Shaping a minibinder for a Solanum B3 domain protein

The target is a TF-B3 domain-containing protein from Solanum, possibly just one domain of it. The site spans helices, strands and loops, mixing hydrophobic and charged side chains.

Target sequence: MLMIPFFEMFEYILRYWTLDVAKSLEIDCNVCVDMLDVSEENVPKKYEGGSVWFRKLPNDDISFWCVELFNSRRLGDGDEIGLYWDPRSSTLVFKLLSQVVS

Starting 91-residue minibinder: PPPPRWFRRRRGDAERLRRIFRASLRIRDNPDGTITFTYRYQYLRGEDADPDDEADIGRVTAVVVVDEDGDFTLPSVYDALMSQVERAVAQ

Predicted structure:
């Protein structure tokens, strides 16, 4: 999972959500979203069906979950990713920006 | 139009307390048909502040109340909350 501090979650993602969806985070529900992985130019990969979700933690940080993405991209500590919300398609956009390799 | 700004996230950035402020938002439905948004913000007072010294820690609570049927949006509520924070921090 990825921990997102509340300010960044709000600035880039939550402010574009409807009130009903934003309230779902407050009651510790998993909020499922569609996601588009654009890490590879012209090879977009779509995630649907509940595999991508957010949840508020007791410390008010937001957890982001997508096991399939983390496994397929071998995401780990030190990797740099980009996230933003596309309000036109109601889709989370993900991009792997850099990856720690040895 | 220009693309939206990317949120960039690295594990090391989470350990840099000076770059990560603490904040939270609560959203509560009220029995009278209004909604209360409560934003809490904690910060260090100045560049030489000591995080172990309570006098060097600023805390702000900002509150916005709207009608559930009103013409608000989350961005407009956020702007109103941040105006309260900016005013309080300036004091």
């Amino acid at each position: 999972m990825l921990m997102i501090p509340f300010f960044e979650m709000f600035e880039y993602i939550l402010r574009y959500w409807t009130l009903d969806v934003a309230k779902s985070l407050e009651i510790d529900c998993n909020v499922c979203v569609d996601m588009l992985d654009v890490s590879e130019e012209n090879v977009p990969k779509k995630y649907e069906g509940g595999s991508v979700w957010f949840r508020k933690l007791p410390n008010d940080d937001i957890s982001f979950w997508c096991v399939e993405l983390f496994n397929s991209r071998r995401l780990g500590d030190g990797d740099e990713i980009g996230l933003y919300w596309d309000p036109r398609s109601s889709t989370l956009v993900f991009k792997l920006l850099s990856q720690v390799v040895s | 139009p220009p693309p939206p700004r990317w949120f960039r996230r690295r594990r090391g950035d989470a350990e840099r307390l000076r770059r990560i402020f603490r904040a939270s938002l609560r959203i509560r439905d009220n029995p009278d048909g209004t909604i209360t948004f409560t934003y809490r913000y904690q910060y260090l007072r100045g560049e030489d502040a000591d995080p172990d010294d309570e006098a060097d820690i600023g805390r702000v609570t900002a509150v916005v109340v709207v009608d559930e049927d009103g013409d608000f949006t989350l961005p407009s509520v956020y702007d109103a909350l941040m105006s309260q924070v900016e005013r309080a921090v300036a004091q």

All structures and outcomes here are computed from models of the interface, not measured. Each mutant alters the best design so far, initially a binder with no reliable placement on the target.

Q: With no dependable contacts to go on, what does R10→E do in the binder's first strand?

A: Predicted binding is about level, so the starting design stays. E10 only grazes target G78 and D79.

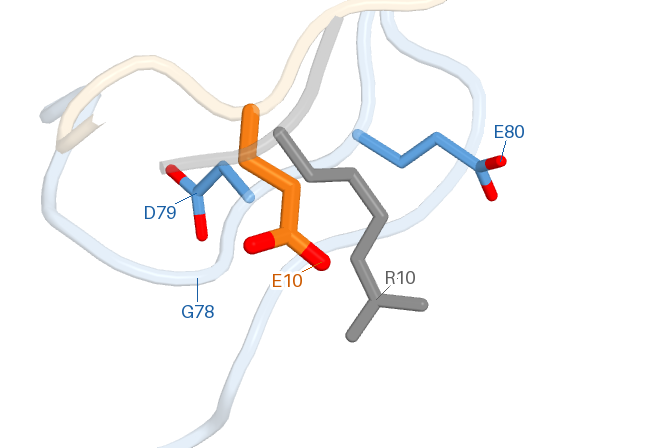
R10→E near target G78, D79 and E80, with the old side chain gray, the new one orange and target residues blue. The close-ups each come from a single predicted structure, whose polar contacts are dashed; the text counts only contacts that most of the models share.

Q: What about R10→Y + I27→Y + Y78→L, in the first strand, second strand and second helix?

A: This is a predicted loss. The binder remains unplaced, so contacts cannot explain it.

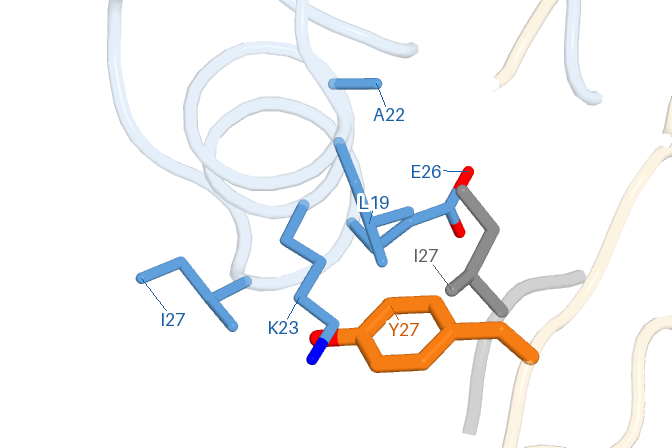
I27→Y with target L19, A22, K23, E26 and I27.

Q: How does I27→P fare alone?

A: It is a poorer predicted binder, again without a settled position. Proline lacks a backbone NH and may disturb the second strand.

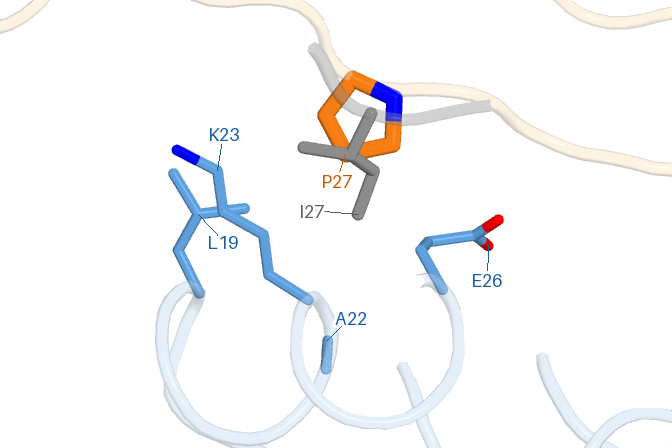
I27→P with target L19, A22, K23 and E26.

Q: What comes of R11→Q + L25→W + L74→E, in the same strands and helix?

A: The mutant is expected to be a weaker binder. No trustworthy interface emerges to show why.

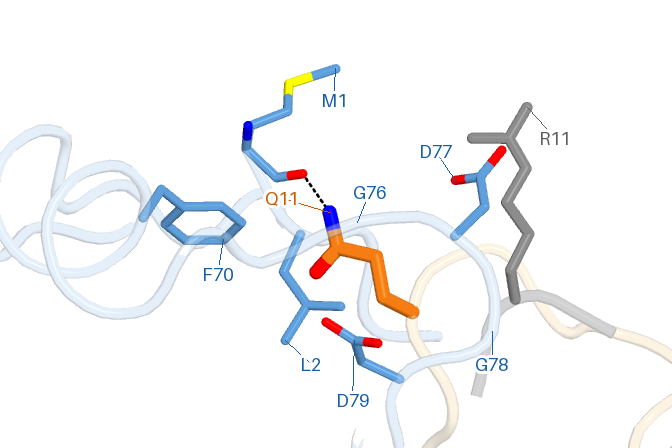
R11→Q with target L2, F70 and G76 through D79.

Q: What does P75→N do in the second helix?

A: It brings a large predicted gain and is carried forward. The binder now docks, with N75 against target Y16 and hydrogen bonded to target R15, including backbone to backbone. Asparagine supplies the backbone NH that proline lacks, plus a polar side chain, which probably anchors this helix.

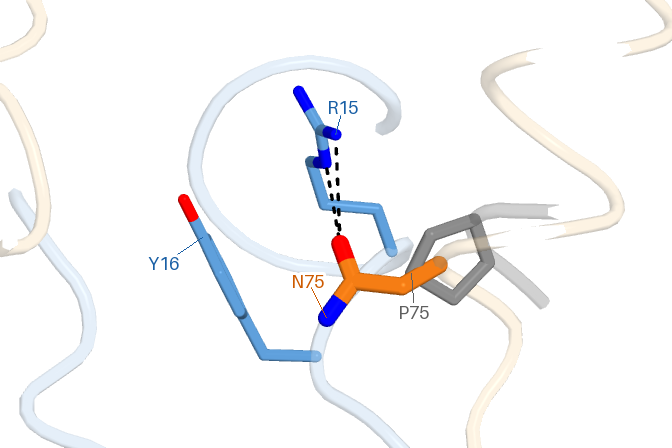
P75→N with target R15 and Y16.

Q: Binder loop residue P4 rests on target Y84. What happens with P4→L?

A: Predicted binding hardly moves, and proline stays. Leucine meets the same ring, suggesting that either nonpolar side chain serves.

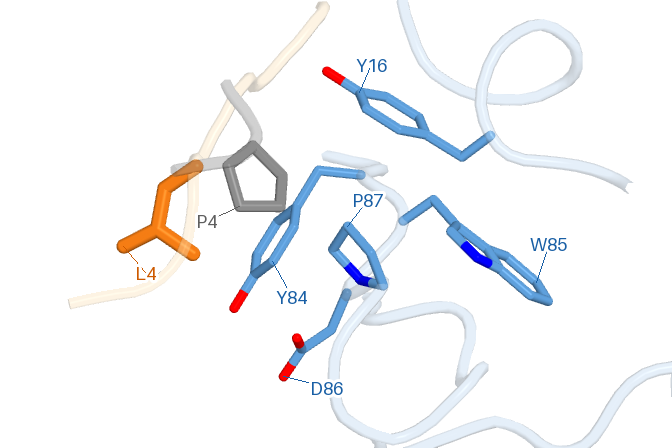
P4→L with target Y16 and Y84 through P87.

Q: Binder R22 grazes target N59, loop residue D71 hydrogen bonds with target T18, L19 and D20, and Y78 lies against target F10, E11 and R15. What follows R22→A + D71→Q + Y78→S?

A: A large predicted loss follows, and the docking becomes uncertain. Disturbing D71's hydrogen bonds or removing Y78's ring could each contribute.

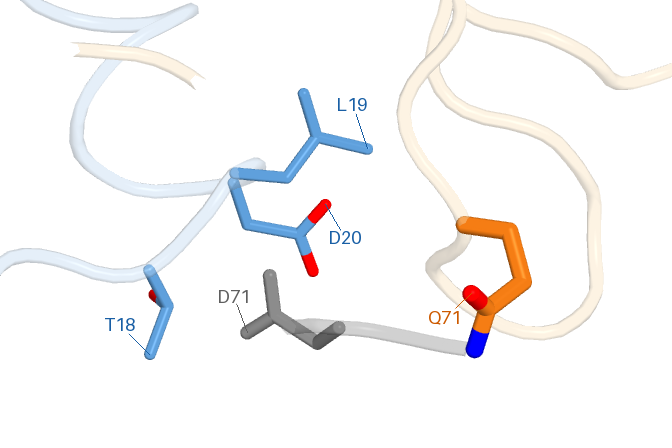
D71→Q laid onto the earlier design's pose, with target T18, L19 and D20.

Q: Binder L25 touches target F6 and F10, while L74 sits among target L14, R15 and A22. How does R22→L + L25→E + L74→M do?

A: It is a much poorer predicted binder. L22 reaches target D60 and M74 stays in roughly the same pocket, but E25 has no lasting contact. Placing a charge beside the target's phenylalanines is a plausible cost, though it is not tested alone.

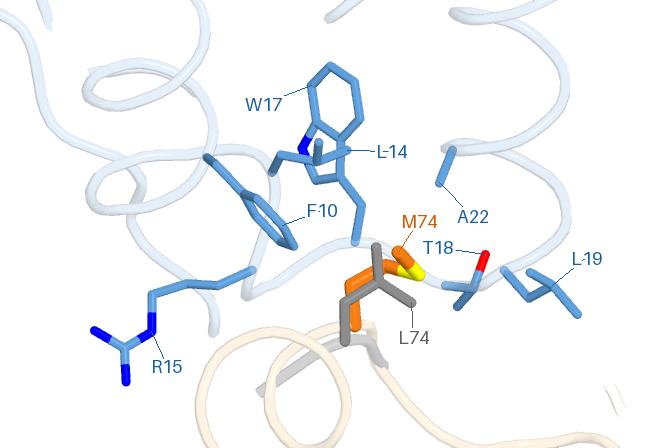
L74→M with target F10, L14, R15, W17, L19 and A22.

Q: Binder I20, in the first helix, has no regular partner, A23 meets target F6 and F7, and G70 brushes target L19. What about I20→W + A23→Y + G70→M?

A: Far weaker binding is expected. Y23 keeps both phenylalanine contacts, W20 and M70 find no stable partner, and binder F72 loses its backbone hydrogen bond to target L19. Replacing the flexible glycine may distort that binder loop.

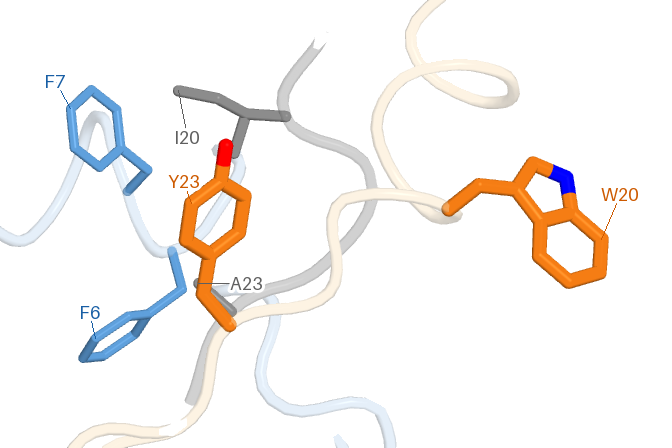
A23→Y and I20→W with target F6 and F7.

Q: Binder W6 spreads across target strand residues including Y84, V93 and K95. Binder F7 touches target E8 and Y12 and pairs its backbone with target L83. What does W6→I + F7→K + A23→R do?

A: The predicted loss is large. The binder shifts, and I6 and K7 disengage, while R23 still touches target F7. The lost aromatic rings probably help hold the binder against the target's strands.

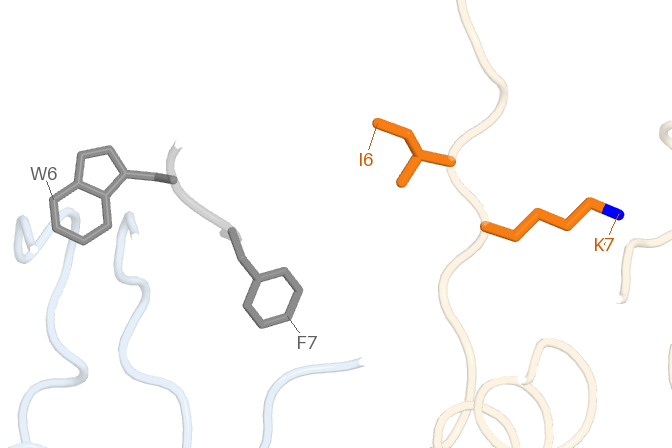
W6→I and F7→K, with the old binder laid onto the new pose.

Q: In the binder's first helix, R16 has no consistent contact and L17 touches target P5. How does R16→S + L17→Y + Y78→E fare?

A: It is expected to be a far weaker binder, with no reliable docking. E78 might repel target E11, but the mutations cannot be separated.

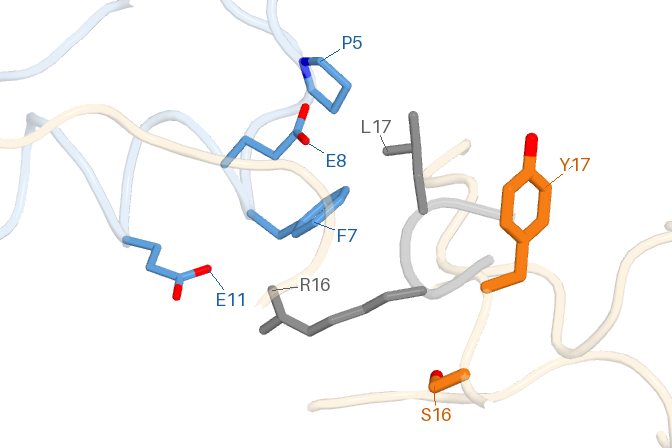
L17→Y and R16→S laid onto the earlier design's pose, with target P5, F7, E8 and E11.

Q: And L17→W + I20→Q + Y78→M, which again replaces the ring beside target F10, E11 and R15?

A: This too is a large predicted loss. W17 still meets target P5 and Q20 stays free. M78 keeps target F10 and R15 but drops E11, perhaps because it lacks tyrosine's polar tip.

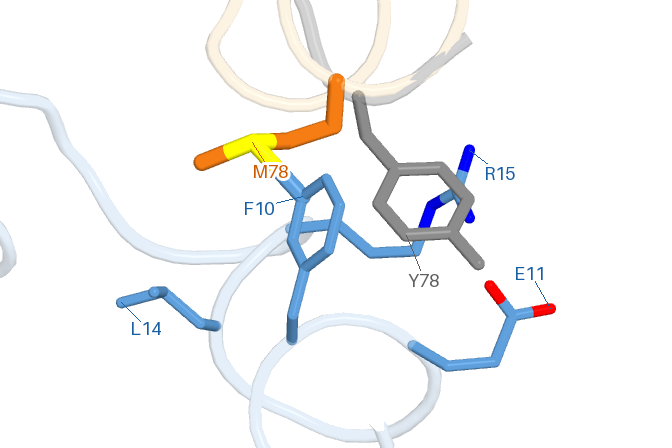
Y78→M with target F10, E11, L14 and R15.

Q: Binder R9 skims target E80, and second-strand D29 forms a salt bridge with target K23. What comes of R9→L + D29→L + Y78→F?

A: The result is a much poorer predicted binder. L9 gains contact with target L2 and I81, but L29 cannot form the salt bridge and F78 misses target E11. Those losses may outweigh the added hydrophobic contact.

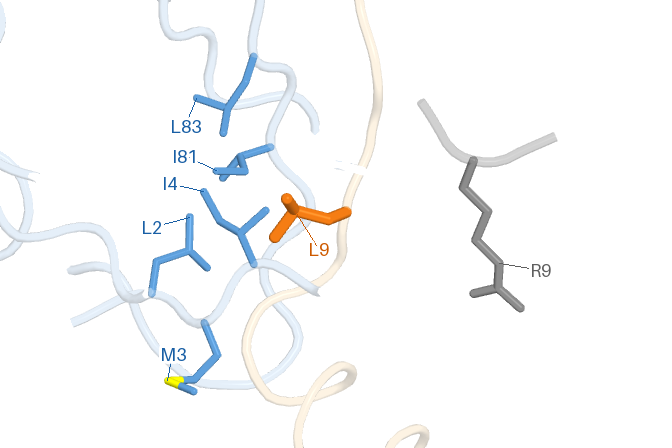
R9→L with target L2, M3, I4, I81 and L83, the old binder laid onto the new pose.

Q: Binder I20 makes no sustained contact. What does I20→V do alone?

A: Predicted binding is essentially unchanged, and isoleucine stays. Valine also sits off the interface, which likely explains the tie.

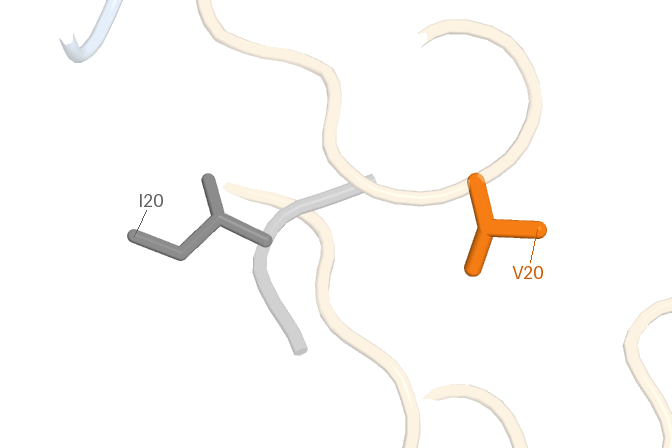
I20→V, with the old binder laid onto the new pose.

Q: Binder strand residues R11 and F21 and loop residue G12 also lack steady partners. What about R11→L + G12→N + F21→R?

A: This is a predicted gain, and all three mutations join the best design so far. L11 nestles against target L2, G76 and I81 and pairs its backbone with target D79. N12 hydrogen bonds to target D77, and R21 leans on target F7. Extending the strand pairing while covering hydrophobic surface probably helps, though no single mutation can take the credit.

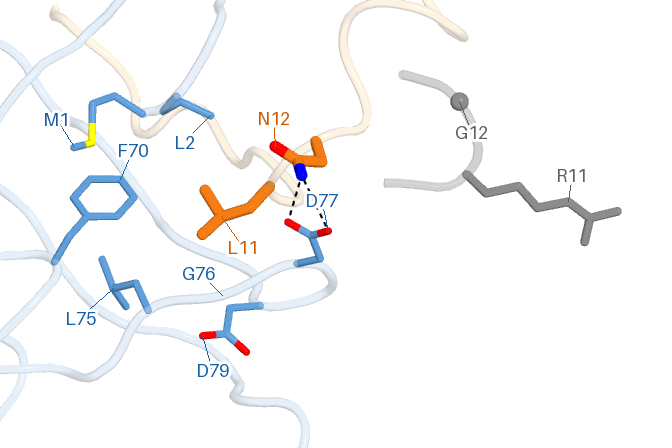
R11→L and G12→N with target L2, G76, D77 and D79, the old binder laid onto the new pose.

Q: Binder R10 now hydrogen bonds to the backbone of target G78. What happens with R10→L?

A: The prediction is a near tie, so arginine stays. L10 rests against target E80 instead, suggesting that the hydrogen bond is dispensable.

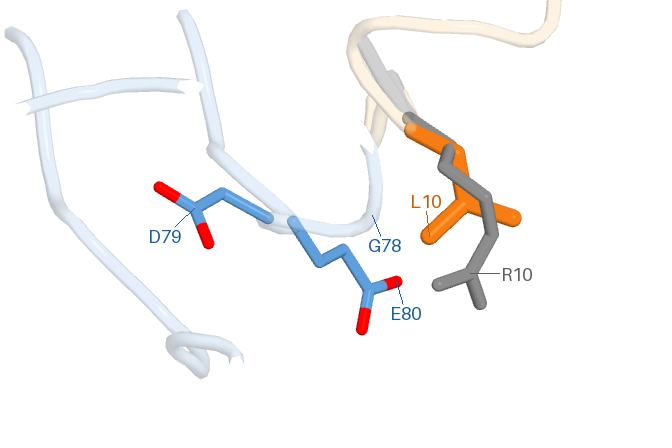
R10→L with target G78, D79 and E80.

Q: Binder Y78 still lies against target F10, E11 and R15. How does Y78→H do?

A: It is expected to bind about equally well and is not kept. Histidine preserves those contacts and adds a hydrogen bond to target R15. A ring with a polar group seems to suit this partly charged patch.

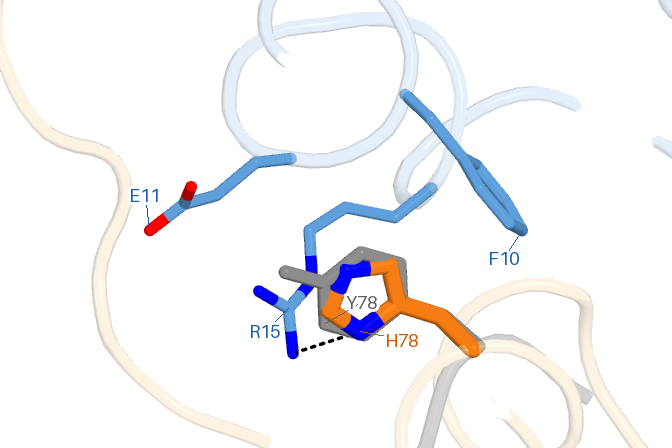
Y78→H with target F10, E11 and R15.

Q: Binder I35, in the third strand, only just reaches target L19. What does I35→W do?

A: There is no clear predicted change, and isoleucine remains. Tryptophan meets target L19 more fully, and the contacts do not explain why that brings no benefit.

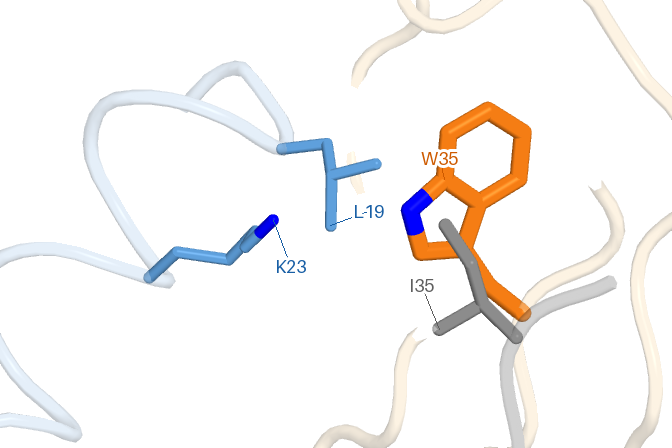
I35→W with target L19 and K23.

The best design overall carries R11→L + G12→N + F21→R + P75→N. It is a far better predicted binder than the start, with a confidently modelled interface.

Final sequence: PPPPRWFRRRLNDAERLRRIRRASLRIRDNPDGTITFTYRYQYLRGEDADPDDEADIGRVTAVVVVDEDGDFTLNSVYDALMSQVERAVAQ

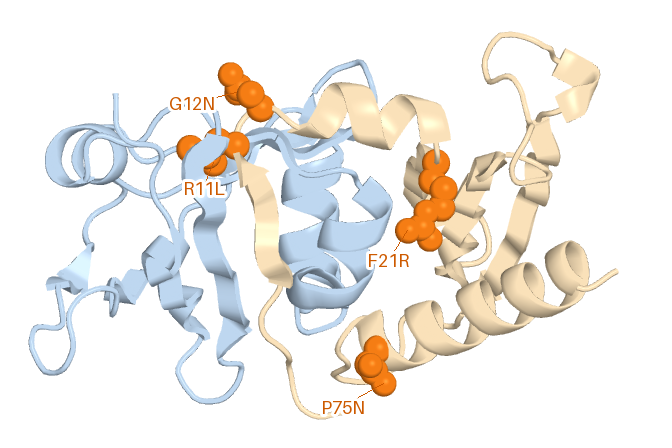
The final complex, with the target pale blue, the binder pale orange and side chains that differ from the start as orange spheres.

The predictions favor a binder that grips both the target's helices and its strands. On the helical side, the clearest preference is asparagine over proline at binder position 75, hydrogen bonding to target R15. Around it, hydrophobic binder residues A23, L25, I27 and L74 cover target F6, F7, F10, L19 and A22, and position 78 takes tyrosine or histidine. Along the target's strands, the favored binder has aromatic W6 and F7 and backbone pairing that extends to a hydrophobic L11, introduced together with polar N12 and R21. Binder positions 4, 10, 20 and 35 tolerate the single mutations tried.

The predictions argue against proline at binder positions 27 and 75. More tentatively, since these mutations come in groups, they disfavor a charge at 25, removing the rings at 6, 7 or 78, and giving up the polar contacts of binder D29 and D71.